Scientist: Which surface of the target does this binder cover?

Colleague: The target is a signal transduction protein from Rhodospirillales. The binder, a 69-residue minibinder, lays two helices over a largely nonpolar patch of helix and loop, edged by arginines. Nothing here is measured in a lab: the structures are predicted, and each effect is judged by how a model scores the interface.

Scientist: The target sequence is MANRRLDEIVRRRNPVTLPLTATVQTACRLMRDRRIGAILVTEPDGRLVGLVTGRDIVTRVAAEALDAAATPLETIMTIQPDTLKPTAHAIDALRMMQDGGYRHMPIVDGDRIVGIVSSGDFLGMERARLDEETGFWEIM

The starting binder is SEEERRYLRRVQRAREIYLALVQALQKLEAKNGGNGNNDLIDFIRDIVEHSEREYERARDAYERVVAAQ

Predicted structure:
Amino acid sequence: MANRRLDEIVRRRNPVTLPLTATVQTACRLMRDRRIGAILVTEPDGRLVGLVTGRDIVTRVAAEALDAAATPLETIMTIQPDTLKPTAHAIDALRMMQDGGYRHMPIVDGDRIVGIVSSGDFLGMERARLDEETGFWEIM
Amino acid sequence: SEEERRYLRRVQRAREIYLALVQALQKLEAKNGGNGNNDLIDFIRDIVEHSEREYERARDAYERVVAAQ
């Protein structure tokens, strides 16, 4: 199985974004309806400024029993999340996810949001290839 | 073995996540039961269900590794 480029993985998918001022309630509804685990948060000009995941909602909203309708995303989002370029490869994203404990990685080209990948987007052989290549480099 | 320990850590992490989610849901249901936060509660319920399956898968994988050693 080839090590795919990230632009190939996110092709034909529109990333789901919300503005800074959108609420956690809106994010929850959207994430359930679209069956996605993360929302990209943007400035009015479309620039990526934050990331909100299901884990963030659990730990920062639900665990604190906050009112989702009254809680803006900007108050609980991960500010300036790590990103990768669309020309990067699946192995690069998997490495960052494993090293950082992330399940989601935004794909950005300059100021343009290209997409987002989750750990579920990768094929089993891409994951096995990561393990083999990591072991190879350790020997080298 | 290192492989057994690696799989055990995955089970422990998945268990911790699952239990934290259950606790968060219980707090929400106790405070907001049936009113106000329905979208959040529904969202958390879905996550709890998925995390339970992930915990079960991690446990099954660990048991297979132990049996193979």

We'll call the best design so far the template. What does I to D at binder position 17 do?

Colleague: I17, in the first helix, has no steady target contact. The substitution is predicted to impair binding. D17 forms a salt bridge with target R103, but binder L28, N37 and L40 lose contacts with target A62, L66 and V61, which may outweigh it.

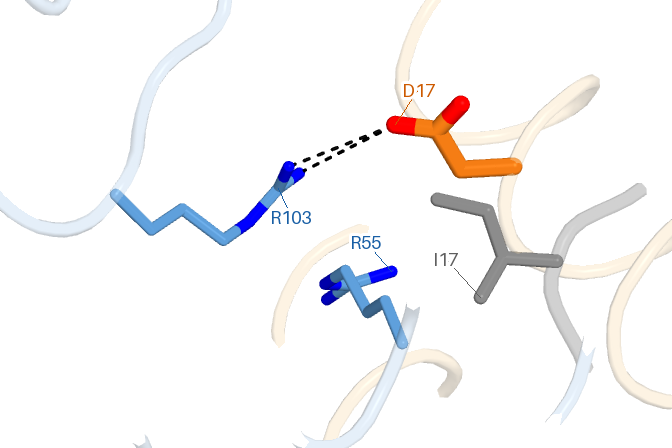
I to D at position 17, with the old side chain gray, the new one orange, and target R55 and R103 blue. Here and below, any dashes link polar atoms that lie close in one sampled model; the discussion ignores those that don't recur across predictions.

Scientist: What about K to F at position 27, D to G at 39 and F to G at 43?

Colleague: K27 grazes target A63. In the second helix, D39 pairs with target R29, and F43 nestles among target C28, M31, R32, G54 and I57. This mutant is far inferior by the score and has no reliable pose. Stripping away the ring and the charge is a plausible cause, though neither is isolated.

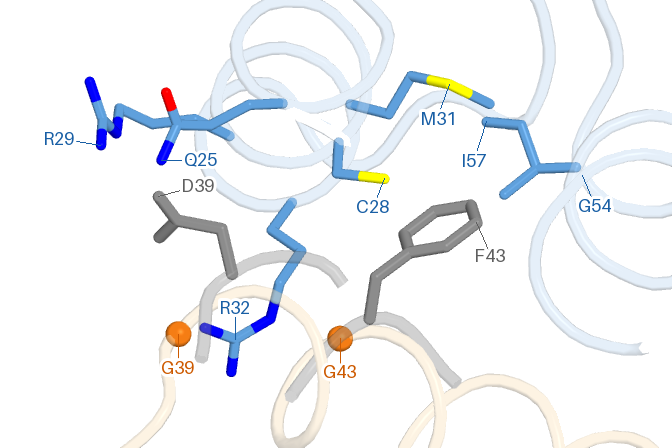
F to G at position 43 and D to G at 39, with target C28, R29, M31 and I57.

Scientist: And R to A at position 13?

Colleague: R13, in the first helix, sits near another positive charge, target R55. Alanine is expected to reduce affinity sharply, leaving the binder's placement uncertain. Removing a repulsion would ordinarily help, so the contacts don't explain this.

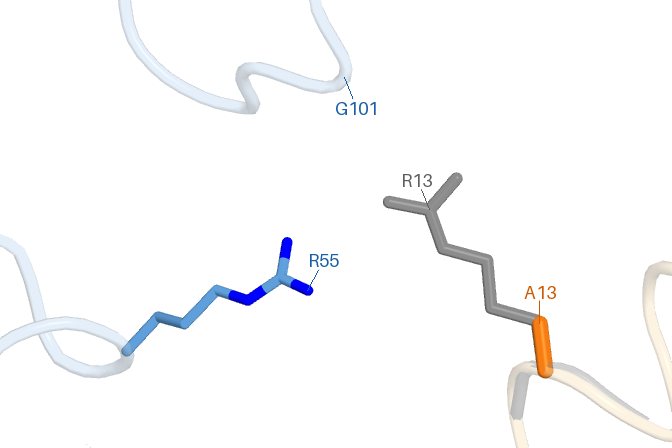
R to A at position 13, near target R55 and G101.

Scientist: How does A to F at position 24 fare?

Colleague: A24, also in the first helix, makes no consistent contact. The mutant is predicted to impair binding severely. No dependable pose emerges, perhaps because the ring is too bulky to fit beside target A62 and A63.

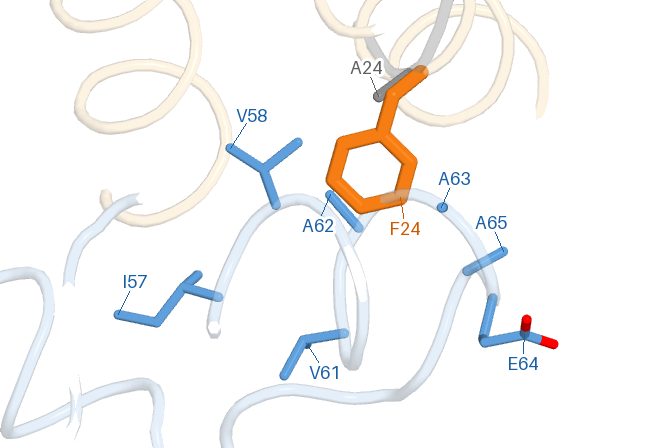
A to F at position 24, with target V58, A62 and A63.

Scientist: What happens with L to N at position 40?

Colleague: L40 rests against target C28, V61 and A68. By the score, asparagine is greatly inferior, and the binder cannot be placed with confidence. A polar amide probably sheds water in this nonpolar pocket without finding good hydrogen bonds in return.

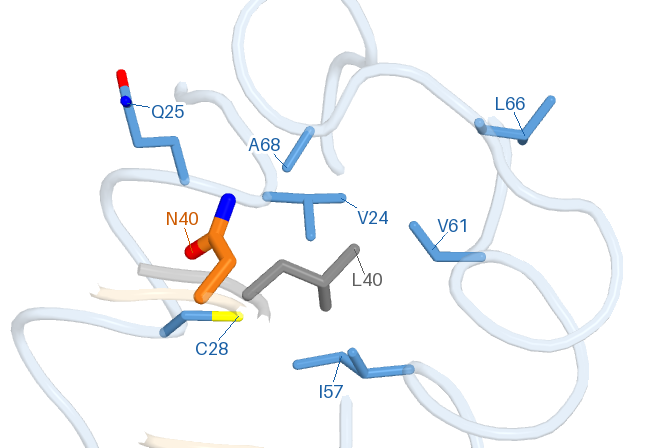
L to N at position 40, among target C28, V61 and A68.

Scientist: Suppose we combine R to E at position 5, A to G at 14 and D to L at 42.

Colleague: Only D42 has a steady partner, forming a salt bridge with target R32. Predicted binding is about unchanged, so the template stays. L42 still lies against that arginine, G14 brushes target F136, and the pose shifts. Binder I17 and E54 reach target W137 and F136, possibly offsetting the lost bridge and L28's lost contact with target A62.

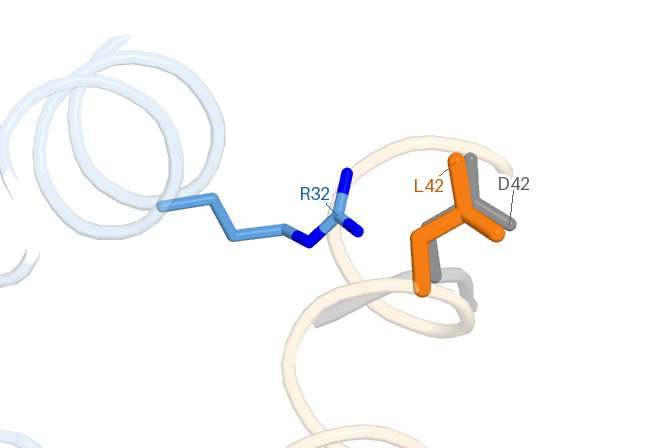
D to L at position 42, beside target R32.

Scientist: What of L to E at position 28, D to E at 42 and I to L at 47?

Colleague: The original residues touch target A62, R32 and G54, respectively. The combination is expected to reduce affinity greatly, with no trustworthy pose. Putting a charge at the nonpolar contact of position 28 may be costly, but the two conservative substitutions could also matter.

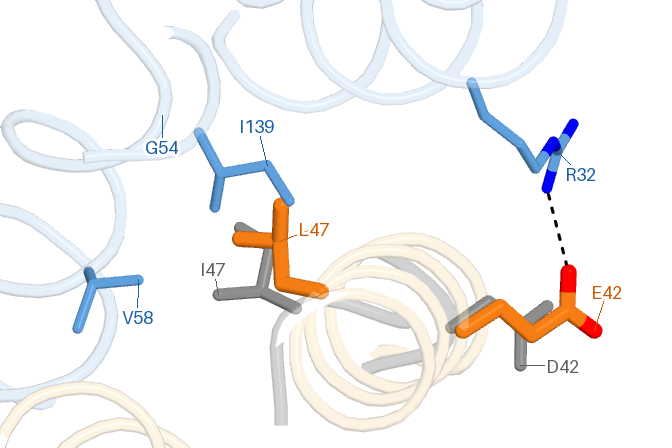
I to L at position 47 and D to E at 42, with target R32, G54 and V58.

Scientist: And K to A at position 31 alone?

Colleague: K31, late in the first helix, leans on target A65. Alanine is predicted to improve binding, and this mutant becomes the template. A31 only skims that residue, but binder L28 now meets it, K27 hydrogen bonds to the backbone of target A63, and I17 reaches target F136. Trimming a long, flexible side chain may let its neighbours settle closer.

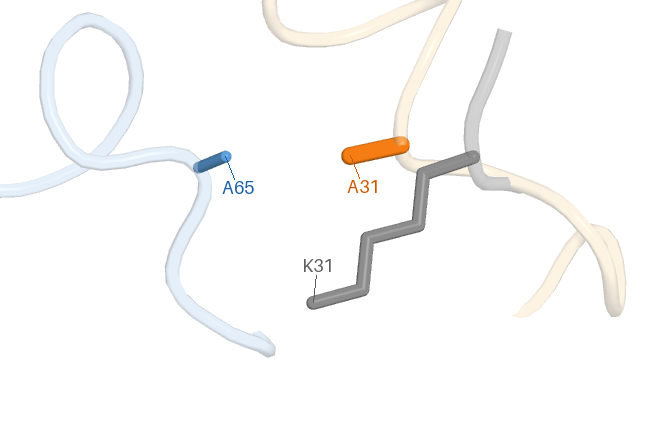
K to A at position 31, beside target A65.

Scientist: How about D to Y at position 39, H to T at 50 and S to W at 51?

Colleague: D39 bonds to target Q25 and R29, H50 touches target F136 and I139, and S51 also touches F136. The mutant is far inferior by the score. Its pose is unresolved, so I can only suggest that lost polar bonds and crowding by tryptophan contribute.

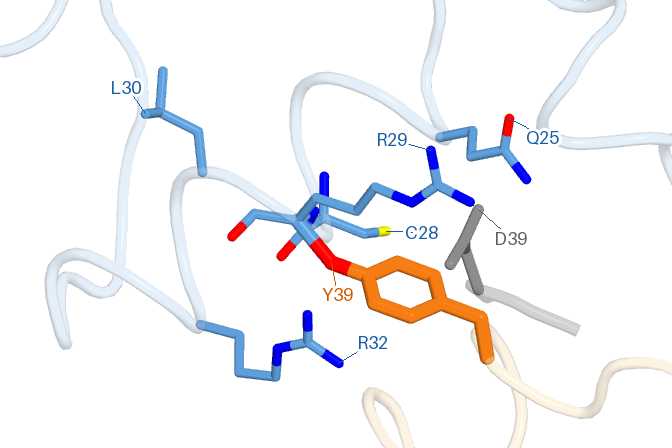
D to Y at position 39, with target Q25, R29 and R32.

Scientist: What does A to M at position 20 do?

Colleague: A20, in the first helix, has no stable partner. Expected affinity stays about the same, and the substitution isn't kept. Methionine reaches target V58 and W137, but binder I17, H50 and S51 lose contacts with target F136 or I139. Gains and losses seem to cancel.

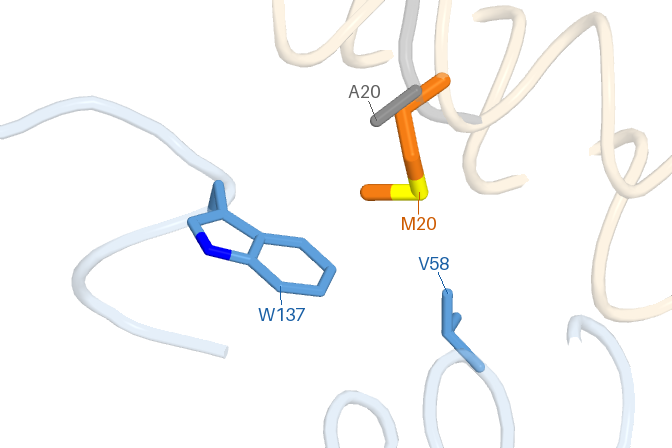
A to M at position 20, with target V58 and W137.

Scientist: Take I to D at position 17, A to V at 24 and E to F at 54.

Colleague: In the template, I17 and E54 both touch target F136, while A24 grazes target A62 and A63. This mutant is superior by the score, and all three substitutions carry forward. V24 sits snugly on both alanines, F54 covers target G135, F136 and I139, and binder Y7 gains target E132. Better nonpolar packing probably helps, with valine fitting where phenylalanine may not. D17 makes only glancing contact and was unfavorable alone, so it may be a passenger.

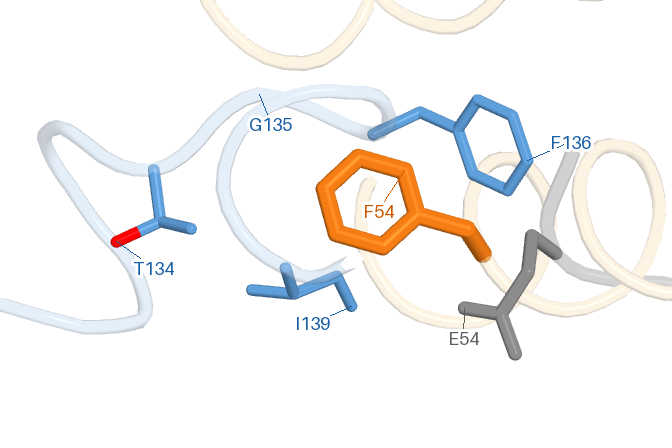
E to F at position 54, with target G135, F136 and I139.

Scientist: What about R to H at position 10, N to Y at 32 and E to Q at 56?

Colleague: R10 hydrogen bonds to the backbone of target D131 and T134, and the other two lack steady contacts. The set is expected to enhance affinity and becomes the template. H10 rests on target E132, while Q56 stays free. Y32 lies against target A65 and hydrogen bonds to the backbone there and at D67. Binder K27, L28 and N37 gain contacts nearby, suggesting a firmer hold on that loop, though no substitution can take sole credit.

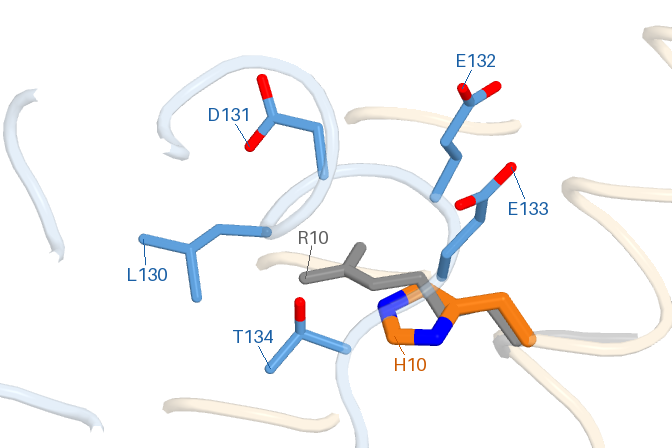
R to H at position 10, with target D131, E132 and T134.

Scientist: Then H to S at position 10, Y to L at 32 and A to V at 61?

Colleague: H10 and Y32 hold the contacts just described, and binder A61 brushes target D131. These substitutions are predicted to impair binding. S10 bonds to the backbone of D131, but binder V61 finds no steady partner and L32 hardly reaches target L66. Leucine lacks tyrosine's hydroxyl, and binder K27 and N37 also lose hydrogen bonds, so the hold on the loop probably loosens.

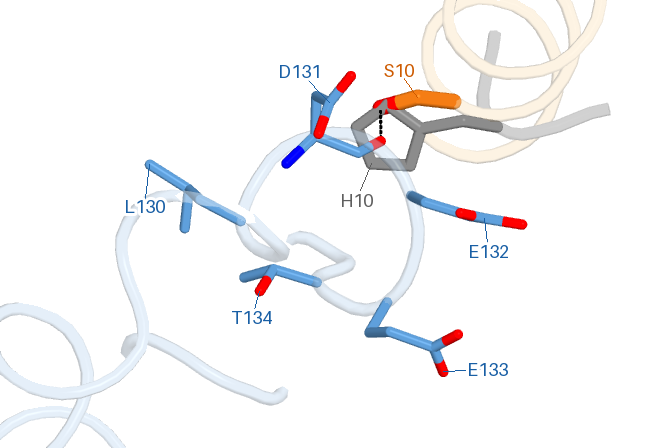
H to S at position 10, with target D131 and E132.

Scientist: How do R to Q at position 6, D to N at 42 and I to Y at 44 fare?

Colleague: R6 and D42 form salt bridges with target E132 and R32, and I44 sits on target V58 and A62. The mutant is expected to reduce affinity steeply and gives no convincing pose. It may suffer both from neutralizing two bridges and from forcing a large ring into isoleucine's space.

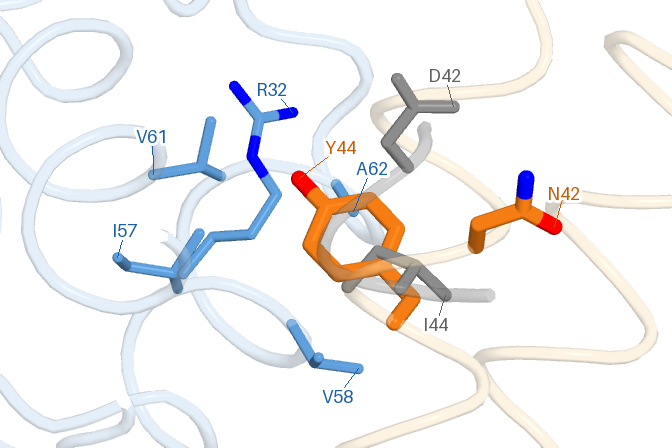
I to Y at position 44 and D to N at 42, with target R32, V58 and A62.

Scientist: And S to R at position 51 by itself?

Colleague: S51 lies against target F136. Arginine is far inferior by the score. It makes no lasting contact, the pose moves, and binder R6, Y7 and H10 all lose target E132. A long, charged side chain seems hard to accommodate beside that aromatic ring.

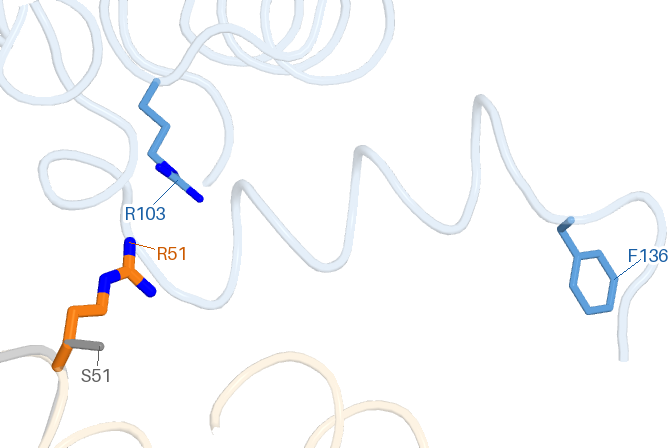
S to R at position 51, with target R103 and F136.

Scientist: What follows from H to Y at position 10, L to P at 21 and A to Q at 61?

Colleague: H10 touches target E132, L21 spans target V58, F136 and W137, and A61 skims target D131. Together the substitutions are predicted to impair binding heavily. In a shifted pose, Y10 meets target L123, Q61 grazes it, and P21 keeps only V58. Proline may distort the first helix as well as shrinking a nonpolar contact, though it isn't tested alone.

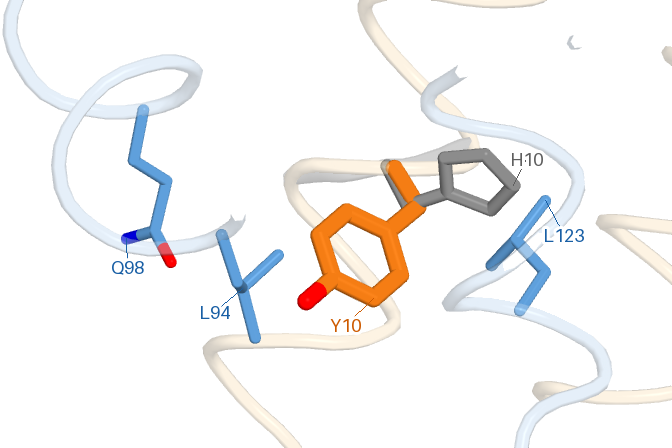
H to Y at position 10, with target L94, Q98 and L123.

Scientist: Consider D to E at position 39, L to I at 40 and D to S at 42.

Colleague: D39 bonds to target Q25 and R29, L40 contacts target V61, A62 and A68, and D42 pairs with target R32. By the score, the mutant is greatly inferior. The binder shifts, with E39 keeping the salt bridge but losing Q25, and I40 and S42 scarcely touching the target. Side-chain length and branching may matter here, beyond charge and hydrophobicity.

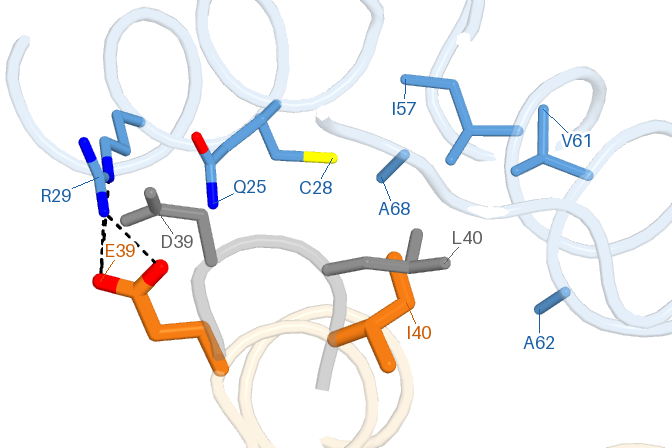
L to I at position 40 and D to E at 39, with target Q25, R29, V61 and A68.

Scientist: What about A to S at position 31, D to A at 39 and F to L at 54?

Colleague: A31 grazes target A65, D39 holds target Q25 and R29, and F54 covers target G135, F136 and I139. The mutant is expected to reduce affinity. S31 keeps its light contact, A39 touches R29 without a salt bridge, and L54 retains only F136. Lost polar bonds and a smaller nonpolar surface probably both contribute.

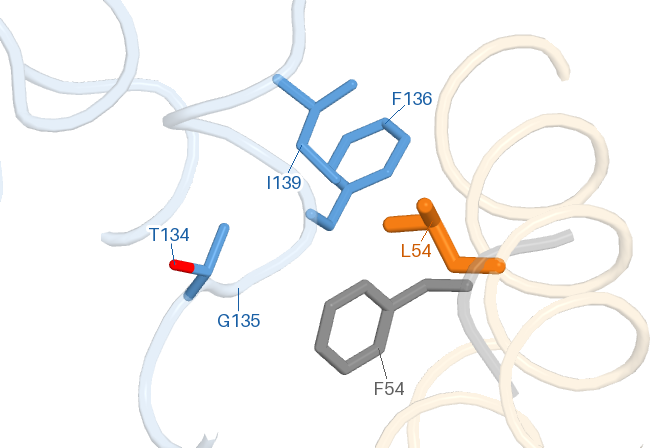
F to L at position 54, with target G135, F136 and I139.

Scientist: Which design comes out best overall?

Colleague: The template carrying H10, D17, V24, A31, Y32, F54 and Q56. It is far superior to the start by the score, and its interface is predicted with confidence.

Its sequence is SEEERRYLRHVQRAREDYLALVQVLQKLEAAYGGNGNNDLIDFIRDIVEHSERFYQRARDAYERVVAAQ

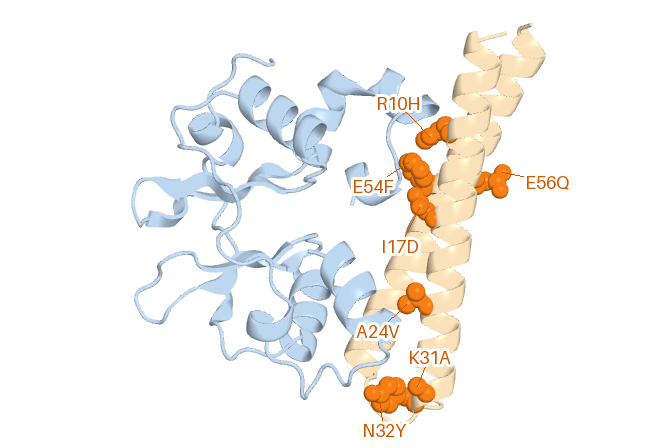
The final complex, with the target pale blue, the binder pale orange, and side chains that differ from the start as orange spheres.

Scientist: So what does this target want from a binder?

Colleague: The predictions favor a closely fitted nonpolar core: binder F43 against target C28, M31 and I57, with binder L21, V24, L40 and I44 along the target helix from V58 to A63. A second patch gathers binder I47, H50, a small S51 and an aromatic F54 around target F136.

At the rim, they favor aspartates at binder positions 39, 42 and 46 facing target R29 and R32, although one mutant tolerates leucine at 42, and binder R6 facing target E132. Beside the target loop from A65 to A68, they favor alanine at binder position 31, with binder Y32 and N37 hydrogen bonding to the loop's backbone.

Single substitutions argue against a polar residue at 40, a large ring at 24, arginine at 51 and, for unclear reasons, alanine at 13. Combined ones caution, less certainly, against proline at 21, glycine at 43, tyrosine at 44 and replacing D39. A new contact is best judged alongside what it displaces elsewhere.